The starting design is a nanobody (VHH) modelled against the RNA 2',3'-cyclic 3'-phosphodiesterase of Enteractinococcus, lying across a helix, a strand and the C-terminal loop of the enzyme. All structures and binding outcomes here are computed predictions, and none is measured in an assay.

Target sequence: MTRYFIGLMLPPPVQAHLTGLVNTIRAALPAQRPLKVSWNHPADLHCTLVFIGHSHDEHRLVISMTEVAAQLPATTLTLAGATHWLGRNSLAVPVKGADELGTAFIERMGQLSSDRWAGRRPFHGHVTIGRVRPRPRPAEDLFTQHIVEPVAWQATQVQLVRGTDASSGPRYRVVAHAPLAGPLNI

Starting design: EVQLVESGGGVVQPGGSLRLSCAASGSTKNVVVEAWYRQAPGKQRELVALITDSDSPKSADSVKGRFTISRVNAKDTVYLQMNSLRPEDTALYYCYMIQKERYGYPEYWGQGTLVTVSS

Predicted starting complex, target first:
């Protein structure tokens, strides 16, 4: 089922950084467990700014994203903090620096989302690194509280991303880009 | 592949006018967005003006009333009419295009044309 979001795909060095964290978590897990763990492909790692869901008007999404992005500055993003749960079973890492972008995209494009609650909650930047089913009880939780070694990068554009039905490998395809207000030219 | 070539830049005195042109070559079907961006030394790149395939031109607040984007459909050419030029309009001006393809919306940038506003 095809779904859209506007987001910030992680560049390869940051993908590698998170792969290192995932390997550390994997090494801490016991070999025998009743949990199903699905780690995100490194090329799929991203920070969502606004979830769109299903759309019949990809064209409108591209135009609107371009207009919104042009009014927002390029920004520094930083992975920092500790792994934590989001929702029922998603394991995530915090992203600093995305709040202005996320808030603006939700405010300006949230009405195009199939999520009727878009814009009703404060934005908090994150990268989902995997899913765990079932979510372990707190006493058995070996997934959270892993400290992320800080890493920073520049976001100079945002992307319209479409989910695919791929059963292996990357599941997301960047459909369009939109430039943010650019960094200083020295 | 689409190639964008800007022209019309140059040196002009404050209060003067210039008209920038962006000629597109190659496969220019299904154009969705055409725009002008600029970047001055030491400043962020910014949108100057944008026109969509529904012919809805918009100008950035910093140039509103002075700069107008327009398109000539028969020539695959987009223009930026720049009036009442000021020293702060000095920048490298880039043409930008988004096109719809079968598998996505590729973007294209020109190489830029320099506009210098000085006495």
């Amino acid at each position: 089922m095809t779904r859209y979001f506007i987001g910030l795909m992680l560049p390869p060095p940051v993908q590698a950084h998170l792969t290192g964290l995932v390997n550390t978590i994997r090494a801490a897990l016991p070999a025998q467990r009743p949990l199903k763990v699905s780690w995100n492909h490194p090329a799929d790692l991203h920070c969502t700014l606004v979830f769109i869901g299903h759309s019949h008007d990809e064209h409108r999404l591209v135009i609107s994203m371009t207009e919104v992005a042009a009014q927002l500055p390029a920004t520094t993003l930083t992975l920092a903090g500790a792994t934590h749960w989001l929702g029922r079973n998603s394991l995530a890492v915090p992203v600093k620096g995305a709040d202005e972008l996320g808030t603006a995209f939700i405010e300006r494009m949230g009405q195009l989302s199939s999520d009727r609650w878009a814009g009703r909650r404060p934005f908090h930047g994150h990268v989902t690194i995997g899913r765990v089913r079932p979510r372990p009880r707190p006493a058995e939780d070996l997934f959270t509280q892993h400290i992320v070694e800080p890493v920073a990068w520049q976001a100079t554009q945002v992307q319209l991303v479409r989910g695919t039905d791929a059963s292996s490998g990357p599941r997301y395809r960047v459909v369009a880009h939109a430039p943010l207000a650019g960094p200083l030219n020295i | 592949e689409v190639q964008l070539v800007e022209s019309g830049g140059g040196v002009v005195q404050p209060g003067g006018s210039l008209r920038l042109s962006c000629a597109a070559s190659g496969s220019t079907k299904n154009v969705v967005v055409e725009a002008w961006y600029r970047q001055a030394p030491g400043k962020q790149r910014e949108l100057v003006a944008l026109i969509t395939d529904s012919d809805s031109p918009k100008s950035a607040d910093s140039v509103k009333g002075r700069f107008t984007i327009s398109r000539v459909n028969a020539k695959d050419t987009v223009y930026l009419q720049m009036n009442s030029l000021r020293p702060e309009d000095t920048a490298l001006y880039y043409c930008y295009m988004i096109q719809k393809e079968r598998y996505g919306y590729p973007e294209y940038w020109g190489q830029g044309t320099l506009v210098t506003v000085s006495s």

Numbering is sequential along each chain, not by an antibody scheme. On the target helix, binder Val32, Val33 and Thr52 gather around Ile63, while binder Ile98 rests on Val62 and Thr66. Binder Asp53 and Lys58 make polar contacts with the same helix. Tyr105, in the binder's CDR3, lies against target Glu58, His59, Val62, Val175 and Ala176, and pairs its backbone with Val175. Binder Tyr37, Tyr96 and Trp109 meet target Pro179, and binder Gln44 and Arg45 follow the loop beyond it. Each variant alters the binder and is compared with the working design, the best one so far.

The first variant is p.Asp53Tyr + p.Lys58Arg, in CDR2, where Asp53 hydrogen-bonds to target His59 and Lys58 forms a salt bridge with target Glu67. With these changes in place, predicted binding is stronger than for the starting design. Tyr53 lies against target His59 and Ile63, and Arg58 keeps the salt bridge while also packing on Glu67. Binder Tyr105 gains a hydrogen bond to target His59, though binder Arg45 loses its packing on target Gly182. Broader coverage of the helix probably explains the gain, and both changes enter the working design.

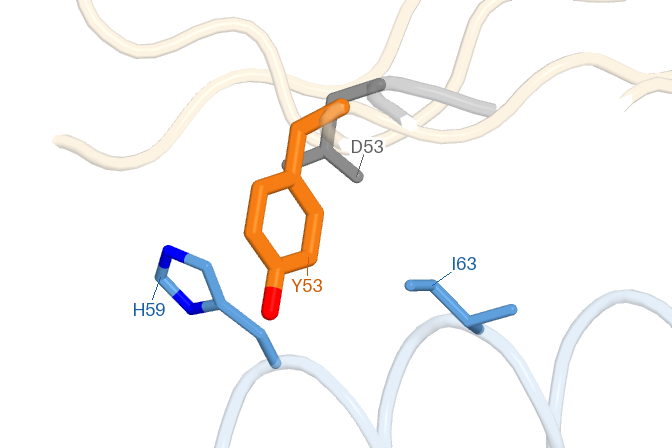
The p.Asp53Tyr change beside target His59 and Ile63, with the old side chain gray, the new one orange and target residues blue. These views use one predicted model apiece and draw its polar contacts as dashes; the description keeps to bonds found in a majority of the models.

Variant p.Tyr96Phe + p.Tyr103Asn + p.Tyr105Ser alters the tyrosines of CDR3. Tyr96 rests on target Pro179, Tyr103 grazes target Arg162, Arg173 and Val175, and Tyr105 spans helix and strand, hydrogen-bonding to target Glu58 and His59. Predicted binding worsens sharply. No reliable placement emerges. Losing the Tyr105 ring is a plausible cause, since serine is too short to cover the same surface.

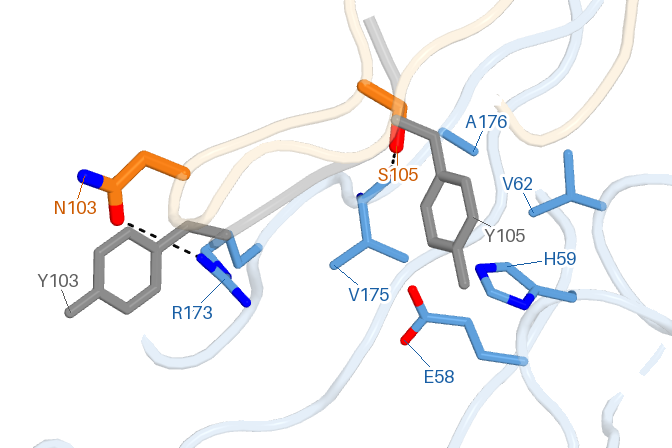
The p.Tyr105Ser and p.Tyr103Asn changes with target Glu58, His59, Val62, Arg173, Val175 and Ala176.

In p.Val32Thr + p.Thr52Val + p.Ile98Leu, the original residues all face the target helix: Val32 touches His59 and Ile63, Thr52 touches Ile63, and Ile98 touches Val62. Binding after these changes is predicted to be much weaker. The binder cannot be positioned with confidence. Side-chain sizes hardly change, so this patch may be sensitive to branching and polarity, although no single change can be blamed.

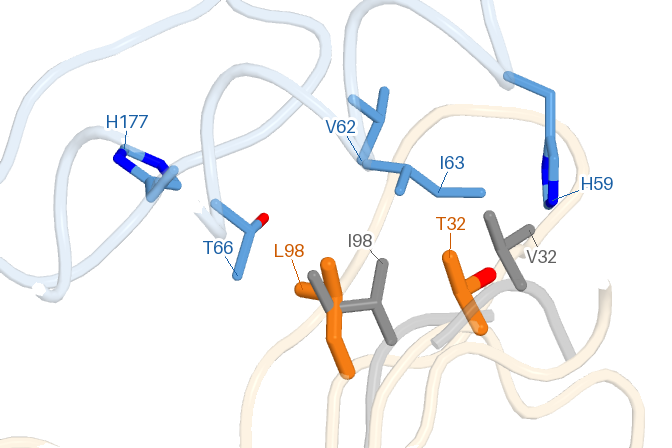
The p.Val32Thr and p.Ile98Leu changes with target His59, Val62, Ile63, Thr66 and His177.

Variant p.Val32Ile + p.Arg58Val + p.Tyr105Asp replaces the valine on target His59 and Ile63, the arginine paired with target Glu67, and the tyrosine between helix and strand. The computed result is far weaker binding. The arrangement is too uncertain to read. Valine cannot form a salt bridge, and Asp105 would bring negative charge near target Glu58, so either could contribute.

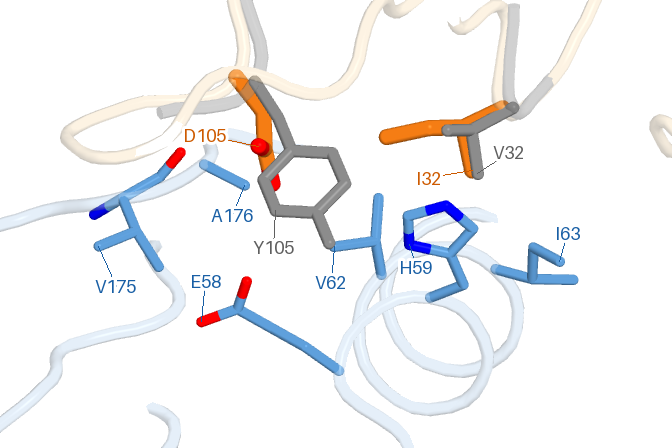
The p.Tyr105Asp and p.Val32Ile changes, laid onto the earlier design's pose, with target Glu58, His59, Val62, Ile63, Val175 and Ala176.

In p.Tyr53Phe + p.Tyr96Phe + p.Gly104Ala, Tyr53 starts on target His59 and Ile63, Tyr96 on target Pro179, and Gly104 at the edge of target Val175. As a variant of the working design, this is expected to be a much weaker binder. No dependable pose is found, and the known contacts do not explain why removing hydroxyls and adding a methyl should cost so much.

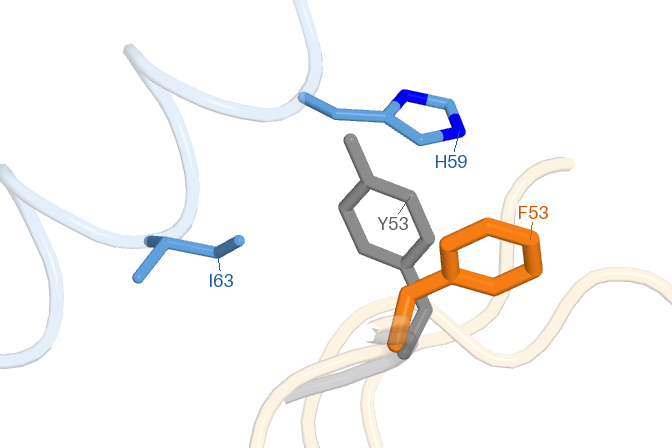
The p.Tyr53Phe change, laid onto the earlier design's pose, with target His59 and Ile63.

Variant p.Leu50Met + p.Tyr96His + p.Tyr105Ala changes Leu50, which skims target Thr66 and Glu67, along with the tyrosines on target Pro179 and between helix and strand. The prediction is that binding is down by a wide margin. The binder adopts a different pose, with Met50 on target Pro150, Ala105 against target Pro94 and Lys96, and His96 making no lasting contact. The original site probably depends on one or both tyrosines.

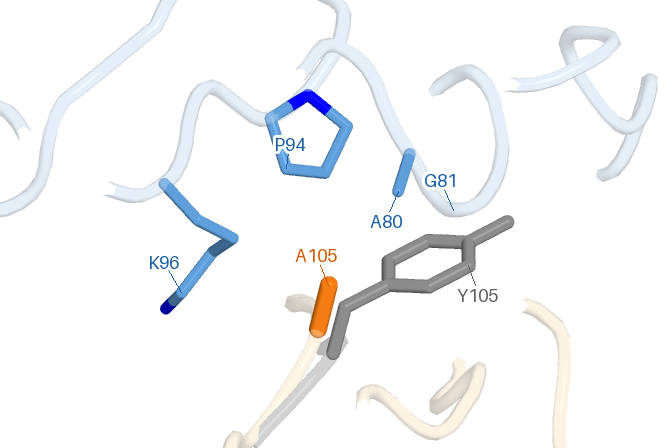
The p.Tyr105Ala change, with the old binder laid onto the new pose, beside target Ala80, Gly81, Pro94 and Lys96.

Both residues replaced in p.Val32Ile + p.Tyr53Ala lie against target His59 and Ile63. With this pair in place, modelled binding is much weaker than for the working design. Ile32 keeps the valine's contacts and binder Trp109 picks up target Leu184, but Ala53 no longer engages the target. The missing ring is the likelier cause, as a methyl group cannot reach across this part of the helix.

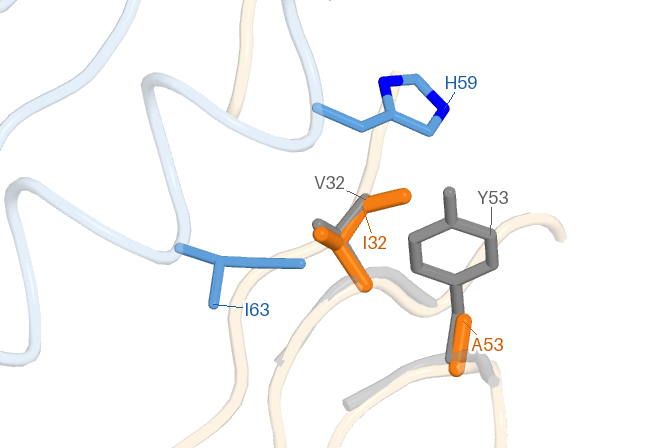
The p.Val32Ile and p.Tyr53Ala changes with target His59 and Ile63.

Variant p.Val32Lys + p.Ile98Asp puts charges where Val32 meets target His59 and Ile63 and where Ile98 meets target Val62. Predicted binding worsens greatly. No trustworthy pose results. Charged groups are costly to strip of water, and the aliphatic side chains of target Val62 and Ile63 would offer little in return.

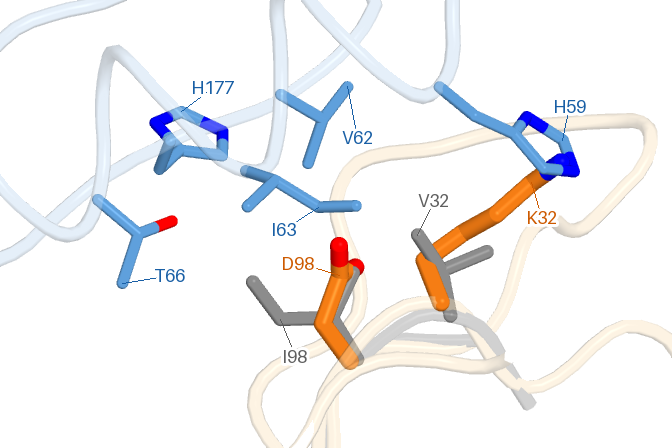
The p.Ile98Asp and p.Val32Lys changes, laid onto the earlier design's pose, with target His59, Val62, Ile63, Thr66 and His177.

In p.Leu50Ile + p.Tyr53Phe + p.Tyr103Trp, Leu50 begins in faint contact with target Thr66 and Glu67, Tyr53 on target His59 and Ile63, and Tyr103 loosely beside target Arg162, Arg173 and Val175. Binding after these changes is computed to be weaker. Ile50 and Phe53 touch what their predecessors did, and Trp103 makes a backbone hydrogen bond with target Arg173. The contacts give no clear reason for the decline.

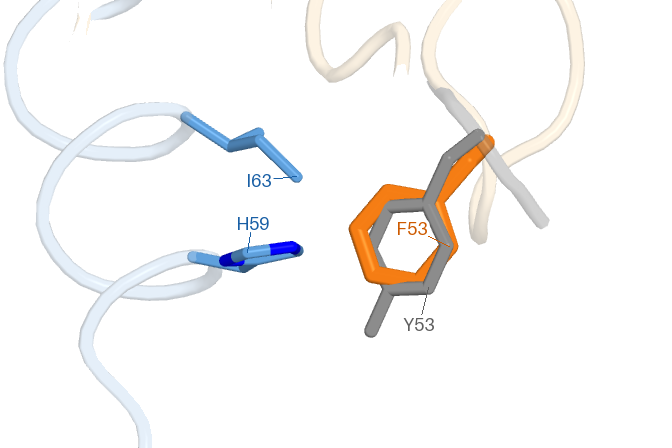
The p.Tyr53Phe change with target His59 and Ile63.

Variant p.Arg58Lys + p.Tyr105Asn restores the original partner of target Glu67 and replaces the tyrosine on target Glu58, His59, Val62, Val175 and Ala176. The calculation gives much weaker binding. The binder's position is left unresolved. Because Lys58 forms the salt bridge in the starting design, suspicion falls on Asn105, which can hydrogen-bond but lacks the ring's reach and surface.

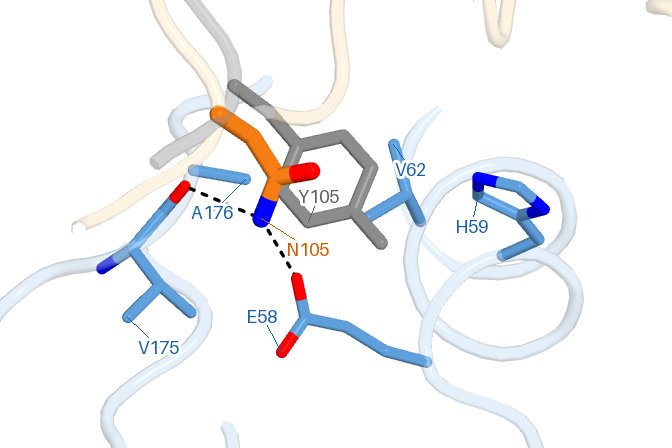
The p.Tyr105Asn change with target Glu58, His59, Val62, Val175 and Ala176.

In p.Val33Ile + p.Gly104Thr, Val33 of CDR1 touches target Ile63, and Gly104 only brushes target Val175. This variant is predicted to be a stronger binder than the working design. Ile33 extends to target Val62 and Thr66 as well as Ile63, and Thr104 settles against Val175. Binder Arg45 regains its packing on target Gly182, and binder Trp109 reaches target Leu184. The larger side chains probably fill spare room, though their shares cannot be separated. Both are carried forward.

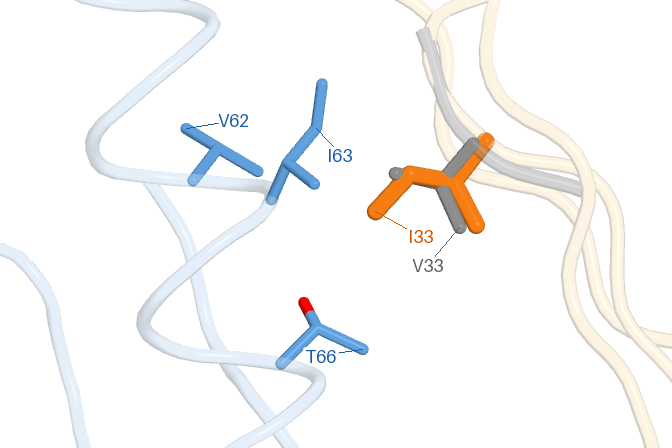
The p.Val33Ile change with target Val62, Ile63 and Thr66.

Variant p.Tyr103Ile + p.Tyr105Val substitutes aliphatic residues for Tyr103, now resting on target Arg173, and for Tyr105 between helix and strand. The call from the model is that binding is steeply down. The pose shifts, and neither new residue holds a contact. Binder Val32 leaves target His59 and Ile63, and binder Ile33 also leaves Ile63. Hydrophobicity alone seems insufficient to replace Tyr105, whose ring and hydroxyl may keep the neighbouring loops seated.

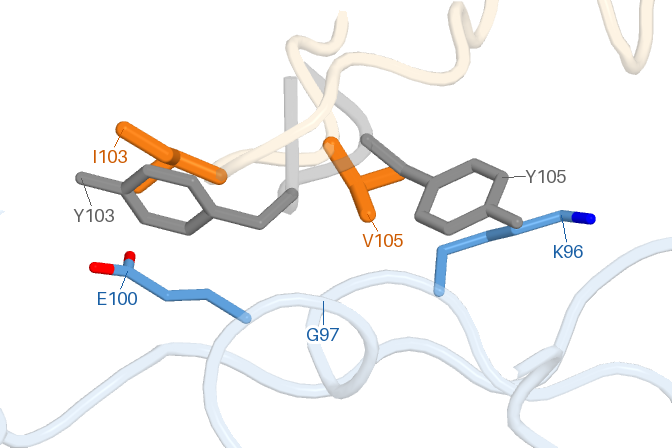
The p.Tyr105Val and p.Tyr103Ile changes, with the old binder laid onto the new pose, beside target Lys96, Gly97 and Glu100.

In p.Tyr53Gln + p.Arg58Lys + p.Tyr103Leu, Tyr53 initially covers target His59 and Ile63, Arg58 pairs with target Glu67, and Tyr103 leans on target Arg173. With these changes in place, expected binding is far weaker than for the working design. Gln53 makes no persistent contact, Lys58 keeps the salt bridge without the packing, and Leu103 forms a backbone hydrogen bond with target Arg162. Reduced coverage of the helix is the likely cost.

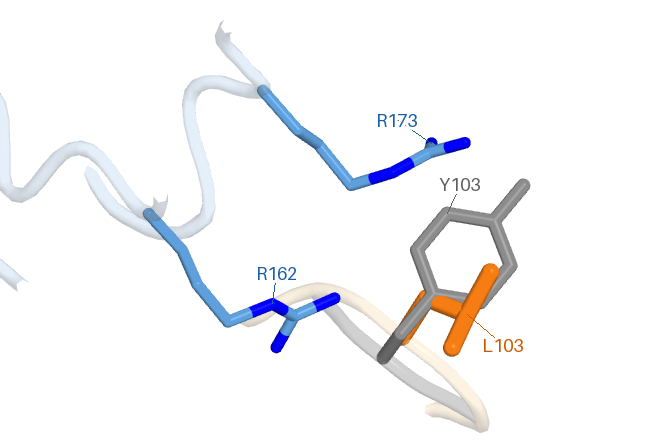
The p.Tyr103Leu change with target Arg162 and Arg173.

Variant p.Ser54Glu + p.Arg102Gly + p.Tyr103Gly alters Ser54 and Arg102, neither in regular contact with the target, and Tyr103 on target Arg173. Predicted binding improves. Glu54 and Gly102 remain off the interface, while Gly103 makes a backbone hydrogen bond with target Arg162. Leu103 makes such a bond too, so it does not by itself ensure a gain. The glycines may ease the turn of CDR3, or removing Arg102 may reduce repulsion from the target's arginines. All three changes join the working design.

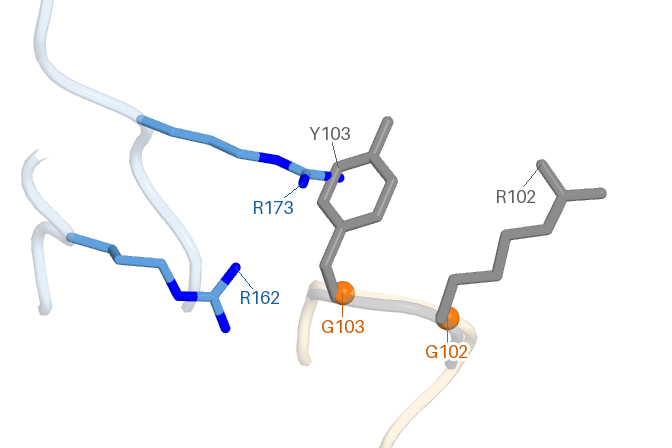
The p.Tyr103Gly and p.Arg102Gly changes with target Arg162 and Arg173.

In p.Val32Met + p.Thr52Ile + p.Arg58Tyr, Val32 starts on target His59 and Ile63, Thr52 on target Ile63, and Arg58 on target Glu67. Binding after these changes is modelled as much weaker. No convincing placement is obtained. Larger side chains may crowd target Ile63, and tyrosine cannot supply the positive charge that pairs with Glu67.

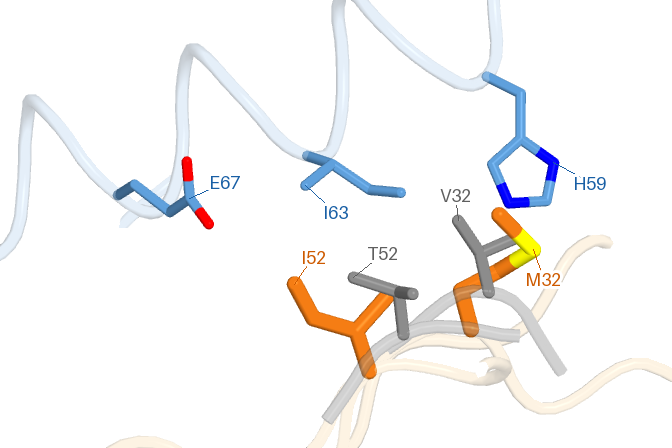
The p.Val32Met and p.Thr52Ile changes with target His59, Ile63 and Glu67.

Variant p.Tyr53Asn + p.Tyr96Phe replaces the rings on target His59 and Ile63 and on target Pro179, respectively. The computed outcome is weaker binding. Phe96 still sits on Pro179, whereas Asn53 makes only glancing contact with the helix. This points to lost packing at position 53, although a cost from the missing Tyr96 hydroxyl cannot be excluded.

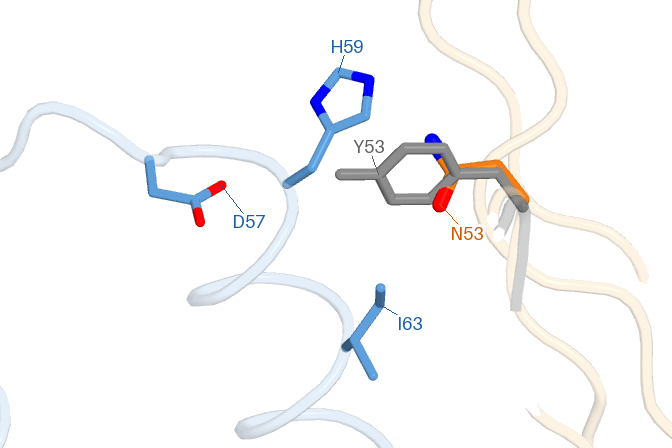
The p.Tyr53Asn change with target Asp57, His59 and Ile63.

In p.Thr52Asp + p.Ser56Arg + p.Pro57Ile, all in CDR2, Thr52 touches target Ile63, while Ser56 and Pro57 have no stable partner on the target. This variant is predicted to bind about as well as the working design. Asp52 keeps the Ile63 contact, and Arg56 and Ile57 stay clear of the target. Position 52 may be exposed enough to tolerate a small charged residue. The changes are not retained.

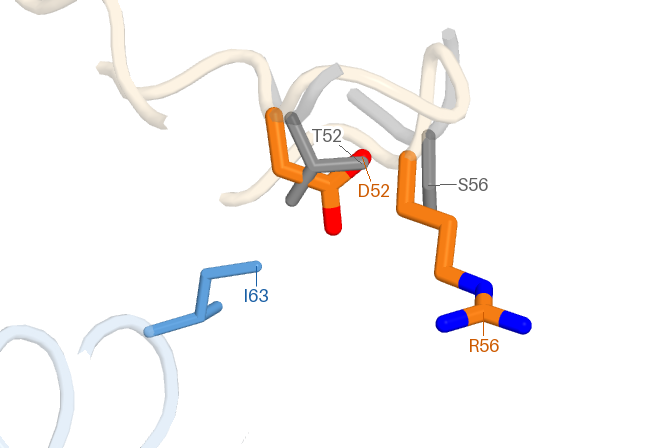
The p.Thr52Asp and p.Ser56Arg changes with target Ile63.

The best design overall is p.Val33Ile + p.Asp53Tyr + p.Ser54Glu + p.Lys58Arg + p.Arg102Gly + p.Tyr103Gly + p.Gly104Thr. It is predicted to bind far better than the starting design, and its interface is modelled with confidence.

Final design: EVQLVESGGGVVQPGGSLRLSCAASGSTKNVVIEAWYRQAPGKQRELVALITYEDSPRSADSVKGRFTISRVNAKDTVYLQMNSLRPEDTALYYCYMIQKEGGTYPEYWGQGTLVTVSS

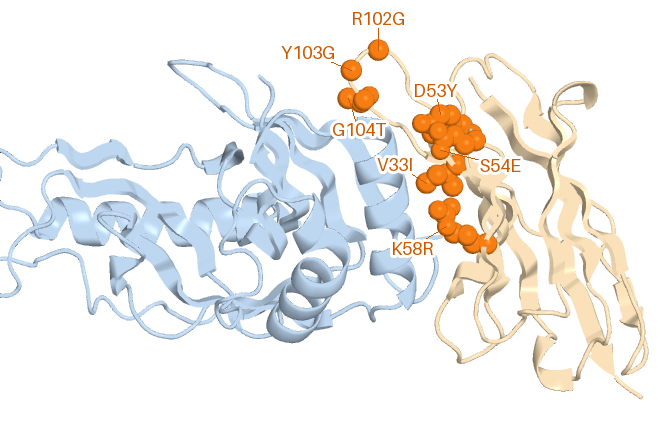
The whole final complex, with the target pale blue, the binder pale orange and side chains that differ from the start as orange spheres.

The predictions favor a binder that covers His59, Val62 and Ile63 on the target helix with closely fitting side chains: valine at binder position 32, isoleucine at 33 and 98, and tyrosine at 53. Tyrosine at 105 links that helix to the strand at target Val175, and every variant replacing it is predicted to bind far worse, although each carries other changes too.

Around this core, the predictions favor positive charge facing the helix's glutamates, with binder Arg58 at target Glu67 and binder Lys100 at target Glu58. Threonine at 104 suits target Val175, and glycines at 102 and 103 are accommodated near target Arg162. Binder Tyr96 and Trp109 cover target Pro179, while framework residues Gln39, Gln44, Arg45 and Tyr94 line the target's loop from Leu180 to Ile186.

The changes to avoid, on these predictions, are loss of the tyrosine at 53 or 105, removal of the positive charge at 58, and added charge at 32 and 98. Because changes are made in groups, each of these preferences is an inference. Binder positions 52, 56 and 57 appear to leave some room for variation.